Mutating a nanobody against a Paenibacillus glyoxalase-family protein

The starting design was a nanobody (VHH) directed at a glyoxalase/bleomycin resistance protein/dioxygenase from Paenibacillus. Residues are numbered sequentially along each chain, not by an antibody scheme.

Target: MFLNNYSYSSFGVDDIAKAAIFYGNTLGLKVEEDGFGFKLSLNGTEVYVMPMGPHYQPAAYHVLNFDVSNIEQAVADLRQQGIAIEVIAGMEHDELGIMRGKAAGTGPDMAIFKDPSGNMLAVIEE

Starting design: QVQLVETGGGLVQAGGSLRLSCAASGNINDDYNLGWYRQAPGKQRELVAAIFSGGLKVYADSVQGRFTISRDNAKNAVYLQMNSLTPEDTAVYFCNAKKIRDVIIDSDGDYWGQGTQVTVSS

This is the structural model for those sequences.
Amino acid sequence: MFLNNYSYSSFGVDDIAKAAIFYGNTLGLKVEEDGFGFKLSLNGTEVYVMPMGPHYQPAAYHVLNFDVSNIEQAVADLRQQGIAIEVIAGMEHDELGIMRGKAAGTGPDMAIFKDPSGNMLAVIEE
Amino acid sequence: QVQLVETGGGLVQAGGSLRLSCAASGNINDDYNLGWYRQAPGKQRELVAAIFSGGLKVYADSVQGRFTISRDNAKNAVYLQMNSLTPEDTAVYFCNAKKIRDVIIDSDGDYWGQGTQVTVSS
């Protein structure tokens, strides 16, 4: 198979400049120019963000997940940056917008937010 | 801690040029994404240009092709060259440095200058 080869994940955006601002400026992640788009250099992984044009349709699932030690603080930090926490139809959320899977016995605690292209991202507390 | 000081603002005729400078008191090398914002009276602050630690530059549509952001790590500074100015460019311009982080739960490290006025006369 492809053992010992470099591997990475990728997702699309409809506006590369707005995406670079969101990930690099709003979220404060390391953004590096790479070909037609940019690379996010995260702890232990790299993700390529590709320009797909104005007709891009976001996936119906989270394209990037952040493991956090304190989800209440993560949600507060996101809101301080002007990022709304998404309410997902059919899911119960607390007053902070957090899905409390640990208390419900269904999974981790999770909160969802979106980038400017409508891609879903999550903060997850195991 | 980082302190940012903008200079180079002033009054200029339409069609003219200005160069804004932002001097940092702290090290703003590879650990920060840098940007210029502006705020016109009665409007919200908007991004003008950003330069990321990896060298990628992005511009607002309204300034694309007229403005150029650059950085000088040796001088611990970031610049905005503004050409072909119009009265719509009149605003207070702010320098911003945002610390790069692996974890988004820490909002520390977002630094702003006091601003420098740019006025473009018709």
């Amino acid at each position: 198979m492809f053992l010992n080869n470099y591997s990475y994940s990728s997702f699309g955006v409809d506006d590369i400049a707005k995406a670079a601002i969101f990930y690099g400026n709003t979220l404060g992640l390391k953004v590096e120019e790479d070909g037609f788009g940019f690379k996010l250099s995260l702890n232990g992984t790299e993700v390529y963000v590709m320009p797909m044009g104005p007709h891009y349709q976001p996936a119906a699932y989270h394209v990037l997940n952040f493991d956090v030690s304190n989800i209440e603080q993560a949600v507060a930090d996101l809101r301080q940056q002007g990022i709304a926490i998404e309410v997902i139809a059919g899911m119960e959320h607390d007053e902070l917008g957090i899905m409390r899977g640990k208390a419900a016995g269904t999974g981790p605690d999770m909160a969802i937010f979106k980038d400017p292209s409508g891609n879903m991202l999550a903060v997850i507390e195991e | 801690q980082v302190q940012l000081v903008e200079t180079g603002g002033g009054l200029v005729q339409a069609g003219g040029s200005l160069r804004l400078s932002c001097a940092a008191s702290g090290n703003i090398n590879d650990d920060y994404n840098l940007g210029w914002y502006r705020q016109a009276p009665g409007k919200q602050r908007e991004l003008v240009a950003a330069i990321f630690s990896g060298g990628l530059k992005v511009y607002a549509d309204s300034v694309q092709g007229r403005f150029t952001i650059s950085r000088d790590n040796a001088k611990n500074a970031v610049y905005l060259q503004m050409n072909s100015l119009t009265p719509e460019d009149t605003a207070v311009y702010f320098c911003n440095a945002k610390k790069i982080r692996d974890v988004i739960i820490d909002s520390d490290g977002d630094y702003w200058g006091q601003g420098t006025q740019v006025t473009v006369s018709s």

The nanobody's framework and CDR2 lay against the target helix carrying Ala20, Ile21, Gly24 and Asn25, with CDR2 extending to the strand at Val31 and Glu33. CDR1 and CDR3 met the connecting loop, Leu27 to Lys30. Farther along CDR3, Ile104 reached a hydrophobic patch formed by target Phe66, Leu78, Phe113 and Val123. All structures and binding effects described here were computed with a model, and none was measured.

(1) Lys99Leu replaced a CDR3 residue that only grazed target Gly28. The predicted effect was neutral, and the starting design remained the running best. Leucine was just as peripheral, so the chemistry of this side chain probably mattered little.

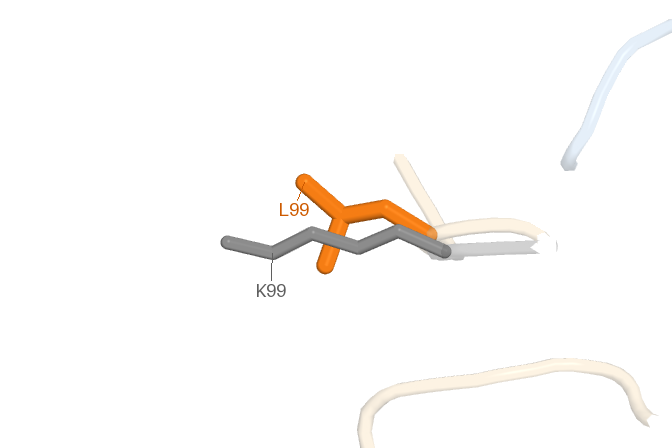
Lys99Leu, with no target residue near enough to draw; close-ups show the old side chain in gray, the new in orange and target residues in blue. Dashes in these pictures mark polar contacts in a single prediction; a bond that most other predictions lack is treated as absent in the text.

(2) Phe52Lys/Lys98Leu changed two contact residues. In CDR2, Phe52 had rested on target Ala20, Gly24 and Val31, while Lys98 in CDR3 had touched Gly28 and hydrogen-bonded to Gln81 and the Asn25 backbone. Predicted binding was weaker, and the model found no reliable pose. Placing a charge on a nonpolar surface and removing a hydrogen-bond donor could both be costly, but their effects could not be separated.

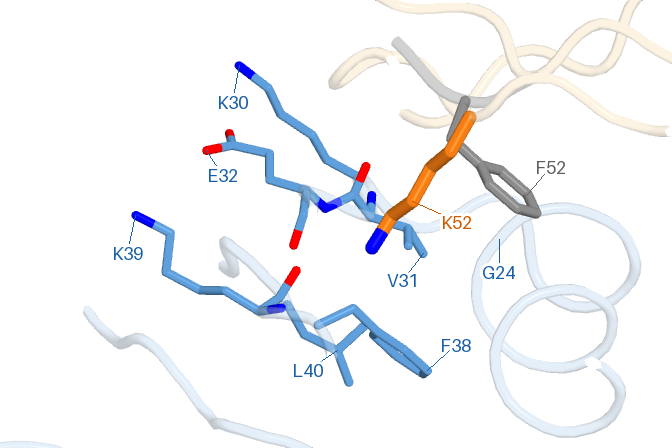
Phe52Lys, laid onto the earlier design's pose, among target residues including Gly24, Val31 and Phe38.

(3) Phe52His put a smaller, more polar ring on the same nonpolar patch. It was predicted to be tolerated, without gain, and was not kept. Histidine retained target Ala20 and Val31 and hydrogen-bonded to Asn25, while the binder's Asn96 lost its bond to that residue. The exchange may have roughly balanced.

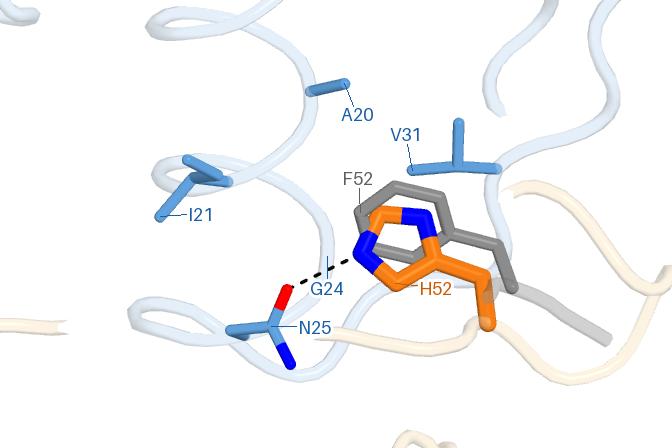
Phe52His with target Ala20, Ile21, Gly24, Asn25 and Val31.

(4) Asn33Asp altered a CDR1 residue that hydrogen-bonded to the backbone of target Gly24 and Leu29. The variant ranked about level with the running best, which stood. Aspartate, unable to donate such bonds, made only glancing contact, and the pose shifted. The bonds therefore seemed dispensable, at least when the nanobody could resettle.

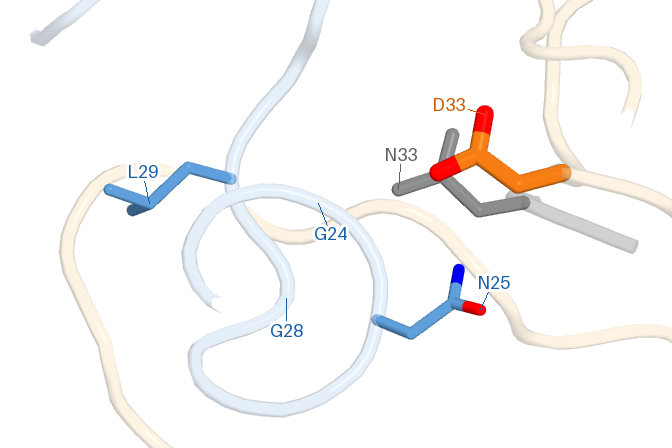
Asn33Asp with target Gly24, Asn25, Gly28 and Leu29.

(5) Ser107Arg enlarged a CDR3 residue that lightly brushed target Asp77 and Gln80. The predicted effect was negative, and no dependable pose emerged. Although an arginine near an aspartate suggests a salt bridge, its bulk may instead have disturbed the loop; there were no reliable contacts to settle the matter.

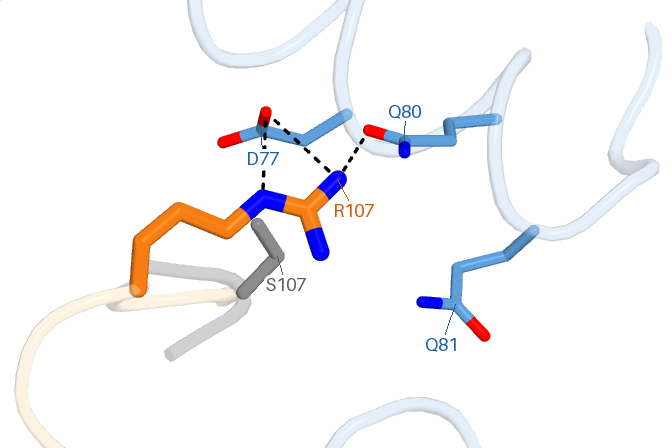
Ser107Arg with target Asp77, Gln80 and Gln81.

(6) Leu56Met changed the CDR2 residue lying against target Glu33 and Phe38. Predicted binding was stronger, and the variant became the running best. Methionine touched the same two residues, so the contacts did not explain the gain. Its longer, unbranched chain may simply have fitted the surface more easily.

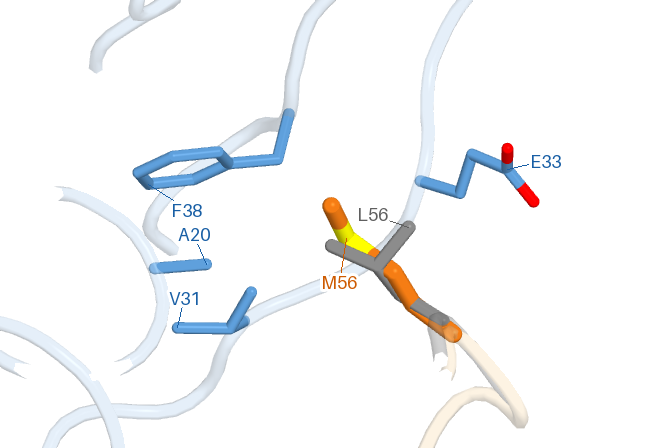
Leu56Met with target Ala20, Val31, Glu33 and Phe38.

(7) Met56Leu/Ile100Val restored leucine beside target Glu33 and Phe38 and shortened a CDR3 residue resting on target Lys30. The pair was inferior by the score, so Met56 stayed. Both positions kept their partners, although the binder's Asn33 lost its bond to the Leu29 backbone. Undoing the previous gain plausibly contributed, and the valine's own effect was unknown.

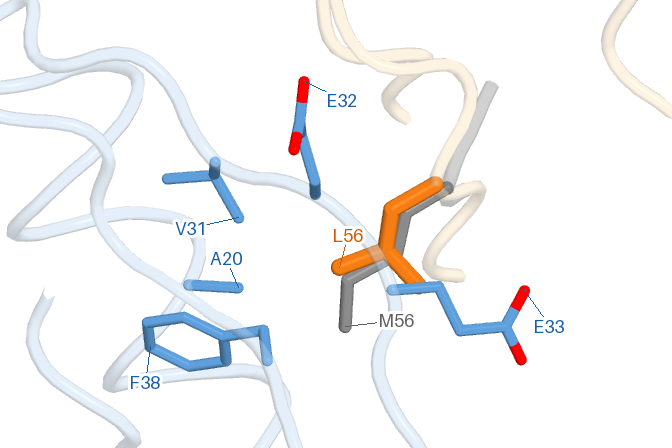
Met56Leu with target Ala20, Val31, Glu32, Glu33 and Phe38.

(8) Asp102Leu/Val103Thr changed adjacent CDR3 residues, of which Asp102 contacted target Asn43 and Val103 scarcely reached Leu29. The pair was predicted to be advantageous and was carried forward. Leu102 lay against target Leu42 and Asn43 and made a main-chain hydrogen bond with Asn43, while Thr103 remained marginal. Elsewhere, the binder's Lys98 lost its bonds to Thr26 and Gln81. Exchanging a charge for nonpolar packing at 102 was a likely source of the gain, though neither mutation was tested alone.

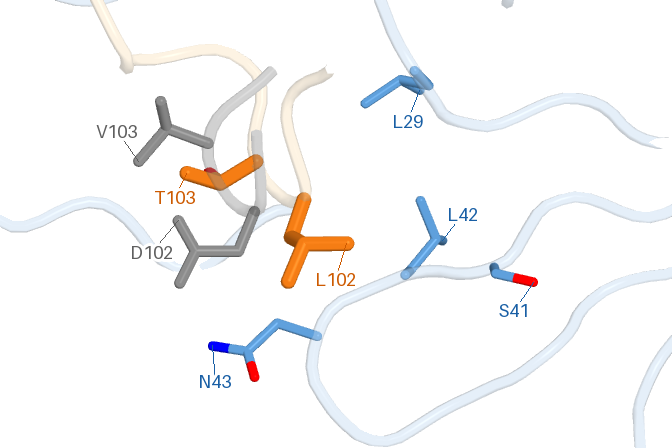
Asp102Leu/Val103Thr with target Leu29, Ser41, Leu42 and Asn43.

(9) Asn33Ile put a branched hydrocarbon in place of the amide that bonded to the backbone of target Gly24 and Leu29. The variant ranked far lower, had no trustworthy pose and was dropped. Since aspartate had given up the same bonds harmlessly, their loss alone was an unlikely explanation. Isoleucine may have been too bulky among its neighbors at that stage.

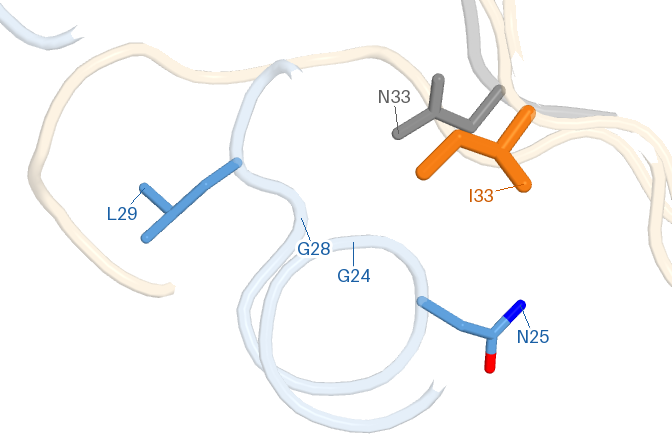
Asn33Ile with target Gly24, Asn25, Gly28 and Leu29.

(10) Lys98Gln shortened and neutralized a side chain that now leaned on target Asn25. The mutation was predicted to be damaging, and lysine was retained. Glutamine hydrogen-bonded to the Asn25 backbone, but the binder's Arg101 lost its bond to the Leu27 backbone. Lysine's reach or positive charge may better suit the exposed carbonyls at the end of this helix.

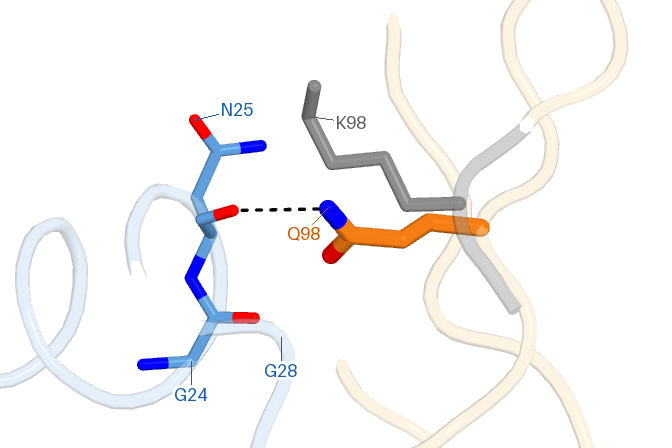
Lys98Gln with target Gly24, Asn25 and Gly28.

(11) Ile100Ala trimmed the side chain on target Lys30 to a methyl group. Predicted binding was essentially unchanged, and the running best stood. Alanine still touched Lys30, and the binder's Gly54 and Arg101 gained main-chain bonds to Val31 and Lys30, respectively. However, Ile104 lost contact with target Leu78 and Phe113, so closer backbone pairing may have been offset by poorer packing.

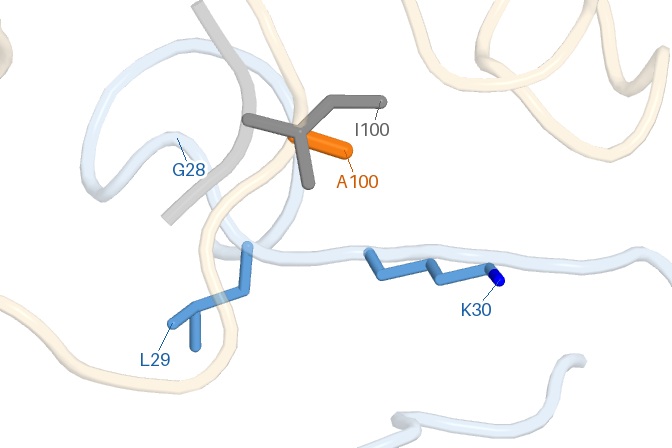
Ile100Ala with target Gly28, Leu29 and Lys30.

(12) Phe52Trp enlarged the ring that by then covered target Ala20, Gly24, Asn25 and Val31. The predicted effect was strongly negative, and the mutation was discarded. Tryptophan kept all these contacts except Asn25, but the binder's Met56 lost Ala20 and Phe38, and Asn33 lost its bond to Leu29. The larger ring probably crowded its neighbors off the target.

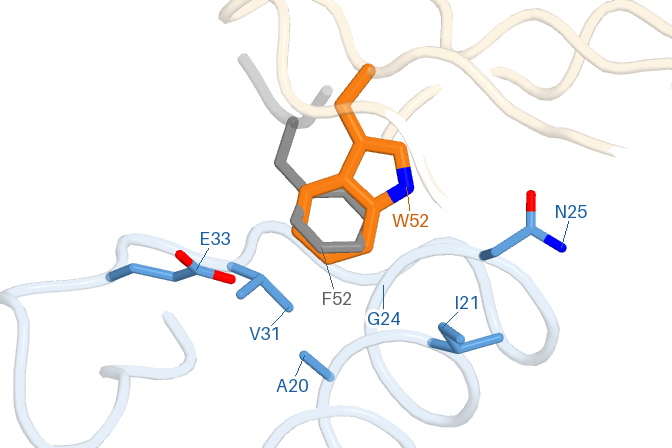
Phe52Trp with target residues including Ala20, Gly24, Asn25 and Val31.

(13) Asn33Ile/Phe52Leu replaced both the amide bonded to target Gly24 and Leu29 and the ring on the adjoining patch. This variant was superior by the score and became the running best. Ile33 settled against target Gly28, and Leu52 kept all four of phenylalanine's partners. The binder's Ser53 and Arg101 gained bonds to the backbone of Val31 and Lys30, respectively. Asn33Ile alone had ranked far lower, so the smaller residue at 52 may have made room for it. Phe52Leu was never tested alone.

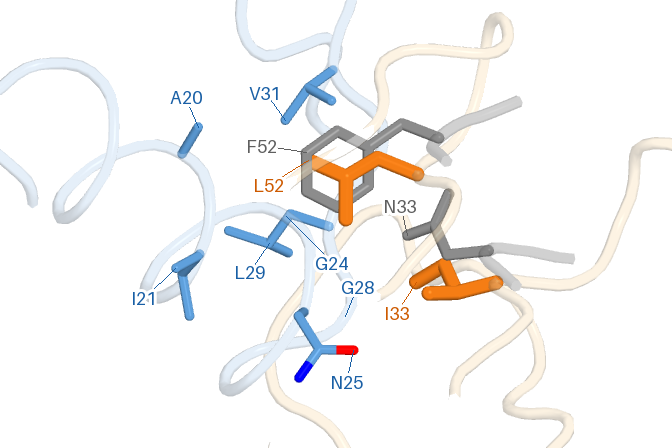
Asn33Ile/Phe52Leu with target residues including Ala20, Gly24, Asn25, Gly28 and Val31.

(14) Ile100Ala again shortened the residue on target Lys30, now alongside Ile33 and Leu52. This time it ranked higher and was kept. Alanine maintained the Lys30 contact, while the binder's Ser53 and Asp106 lost contacts with Lys30 and Asp77, respectively. These changes did not explain the gain, but the contrast with variant 11 suggested that the value of a small residue here depended on its surroundings.

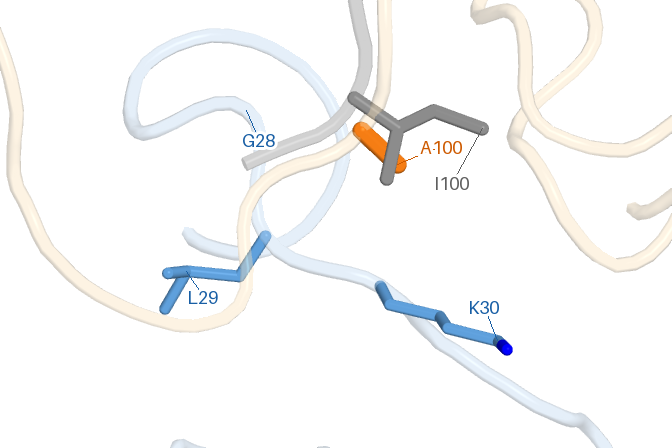
Ile100Ala with target Gly28, Leu29 and Lys30.

(15) Asp108Glu lengthened a CDR3 residue that had no persistent contact with the target. The predicted effect was negligible, and aspartate stayed. Glutamate also found no steady partner, as might be expected of a conservative change outside the interface.

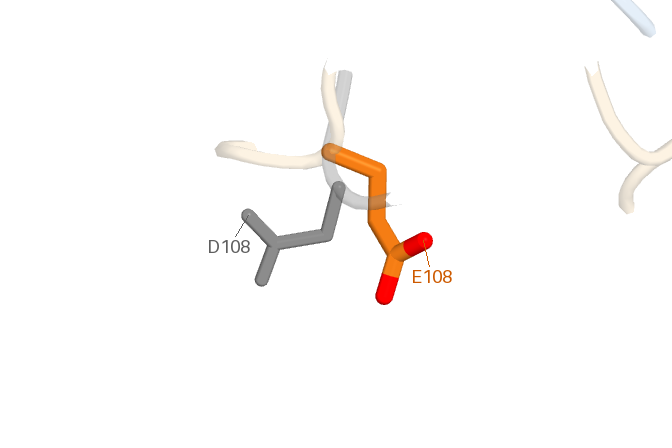
Asp108Glu, with no target residue near enough to draw.

The best design overall was variant 14, carrying Asn33Ile/Phe52Leu/Leu56Met/Ile100Ala/Asp102Leu/Val103Thr. It ranked far above the starting design, and its interface was predicted with confidence.

Final design: QVQLVETGGGLVQAGGSLRLSCAASGNINDDYILGWYRQAPGKQRELVAAILSGGMKVYADSVQGRFTISRDNAKNAVYLQMNSLTPEDTAVYFCNAKKARLTIIDSDGDYWGQGTQVTVSS

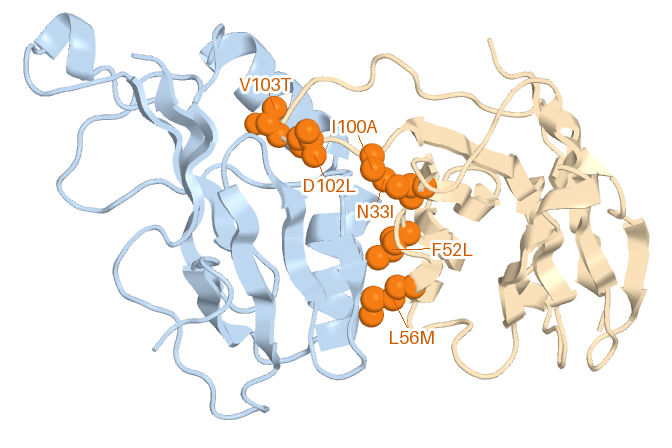
The final complex, with the target in pale blue, the binder in pale orange and side chains that differ from the start as orange spheres.

The predictions favored moderately sized nonpolar side chains over the target's helix and neighboring strand. These were leucine at binder position 52, on Ala20, Gly24, Asn25 and Val31, paired with isoleucine at 33, on Gly28, and methionine at 56, on Ala20 and Glu33. In CDR3 they favored alanine at 100 in that setting, against target Lys30, and leucine at 102, introduced with Thr103, against Ser41, Leu42 and Asn43. The unmutated Val58 and Ile104 covered target Ile21 and the Phe66 and Phe113 rings, respectively.

Polar contacts in the final model ran largely to the target's backbone, from Ser53 to Val31, Lys98 to Asn25, Arg101 to Leu27, Gly28 and Lys30, and Leu102 to Asn43. In the framework, Tyr37 hydrogen-bonded to target Asn25 and Asp61 formed a salt bridge with Lys18. The predictions argued against tryptophan at 52, isoleucine at 33 while Phe52 remained, glutamine at 98, arginine at 107 and the Phe52Lys/Lys98Leu pair. Overall, they favored keeping Lys98 and choosing compact hydrophobic residues that leave the binder room to pair with the target's backbone.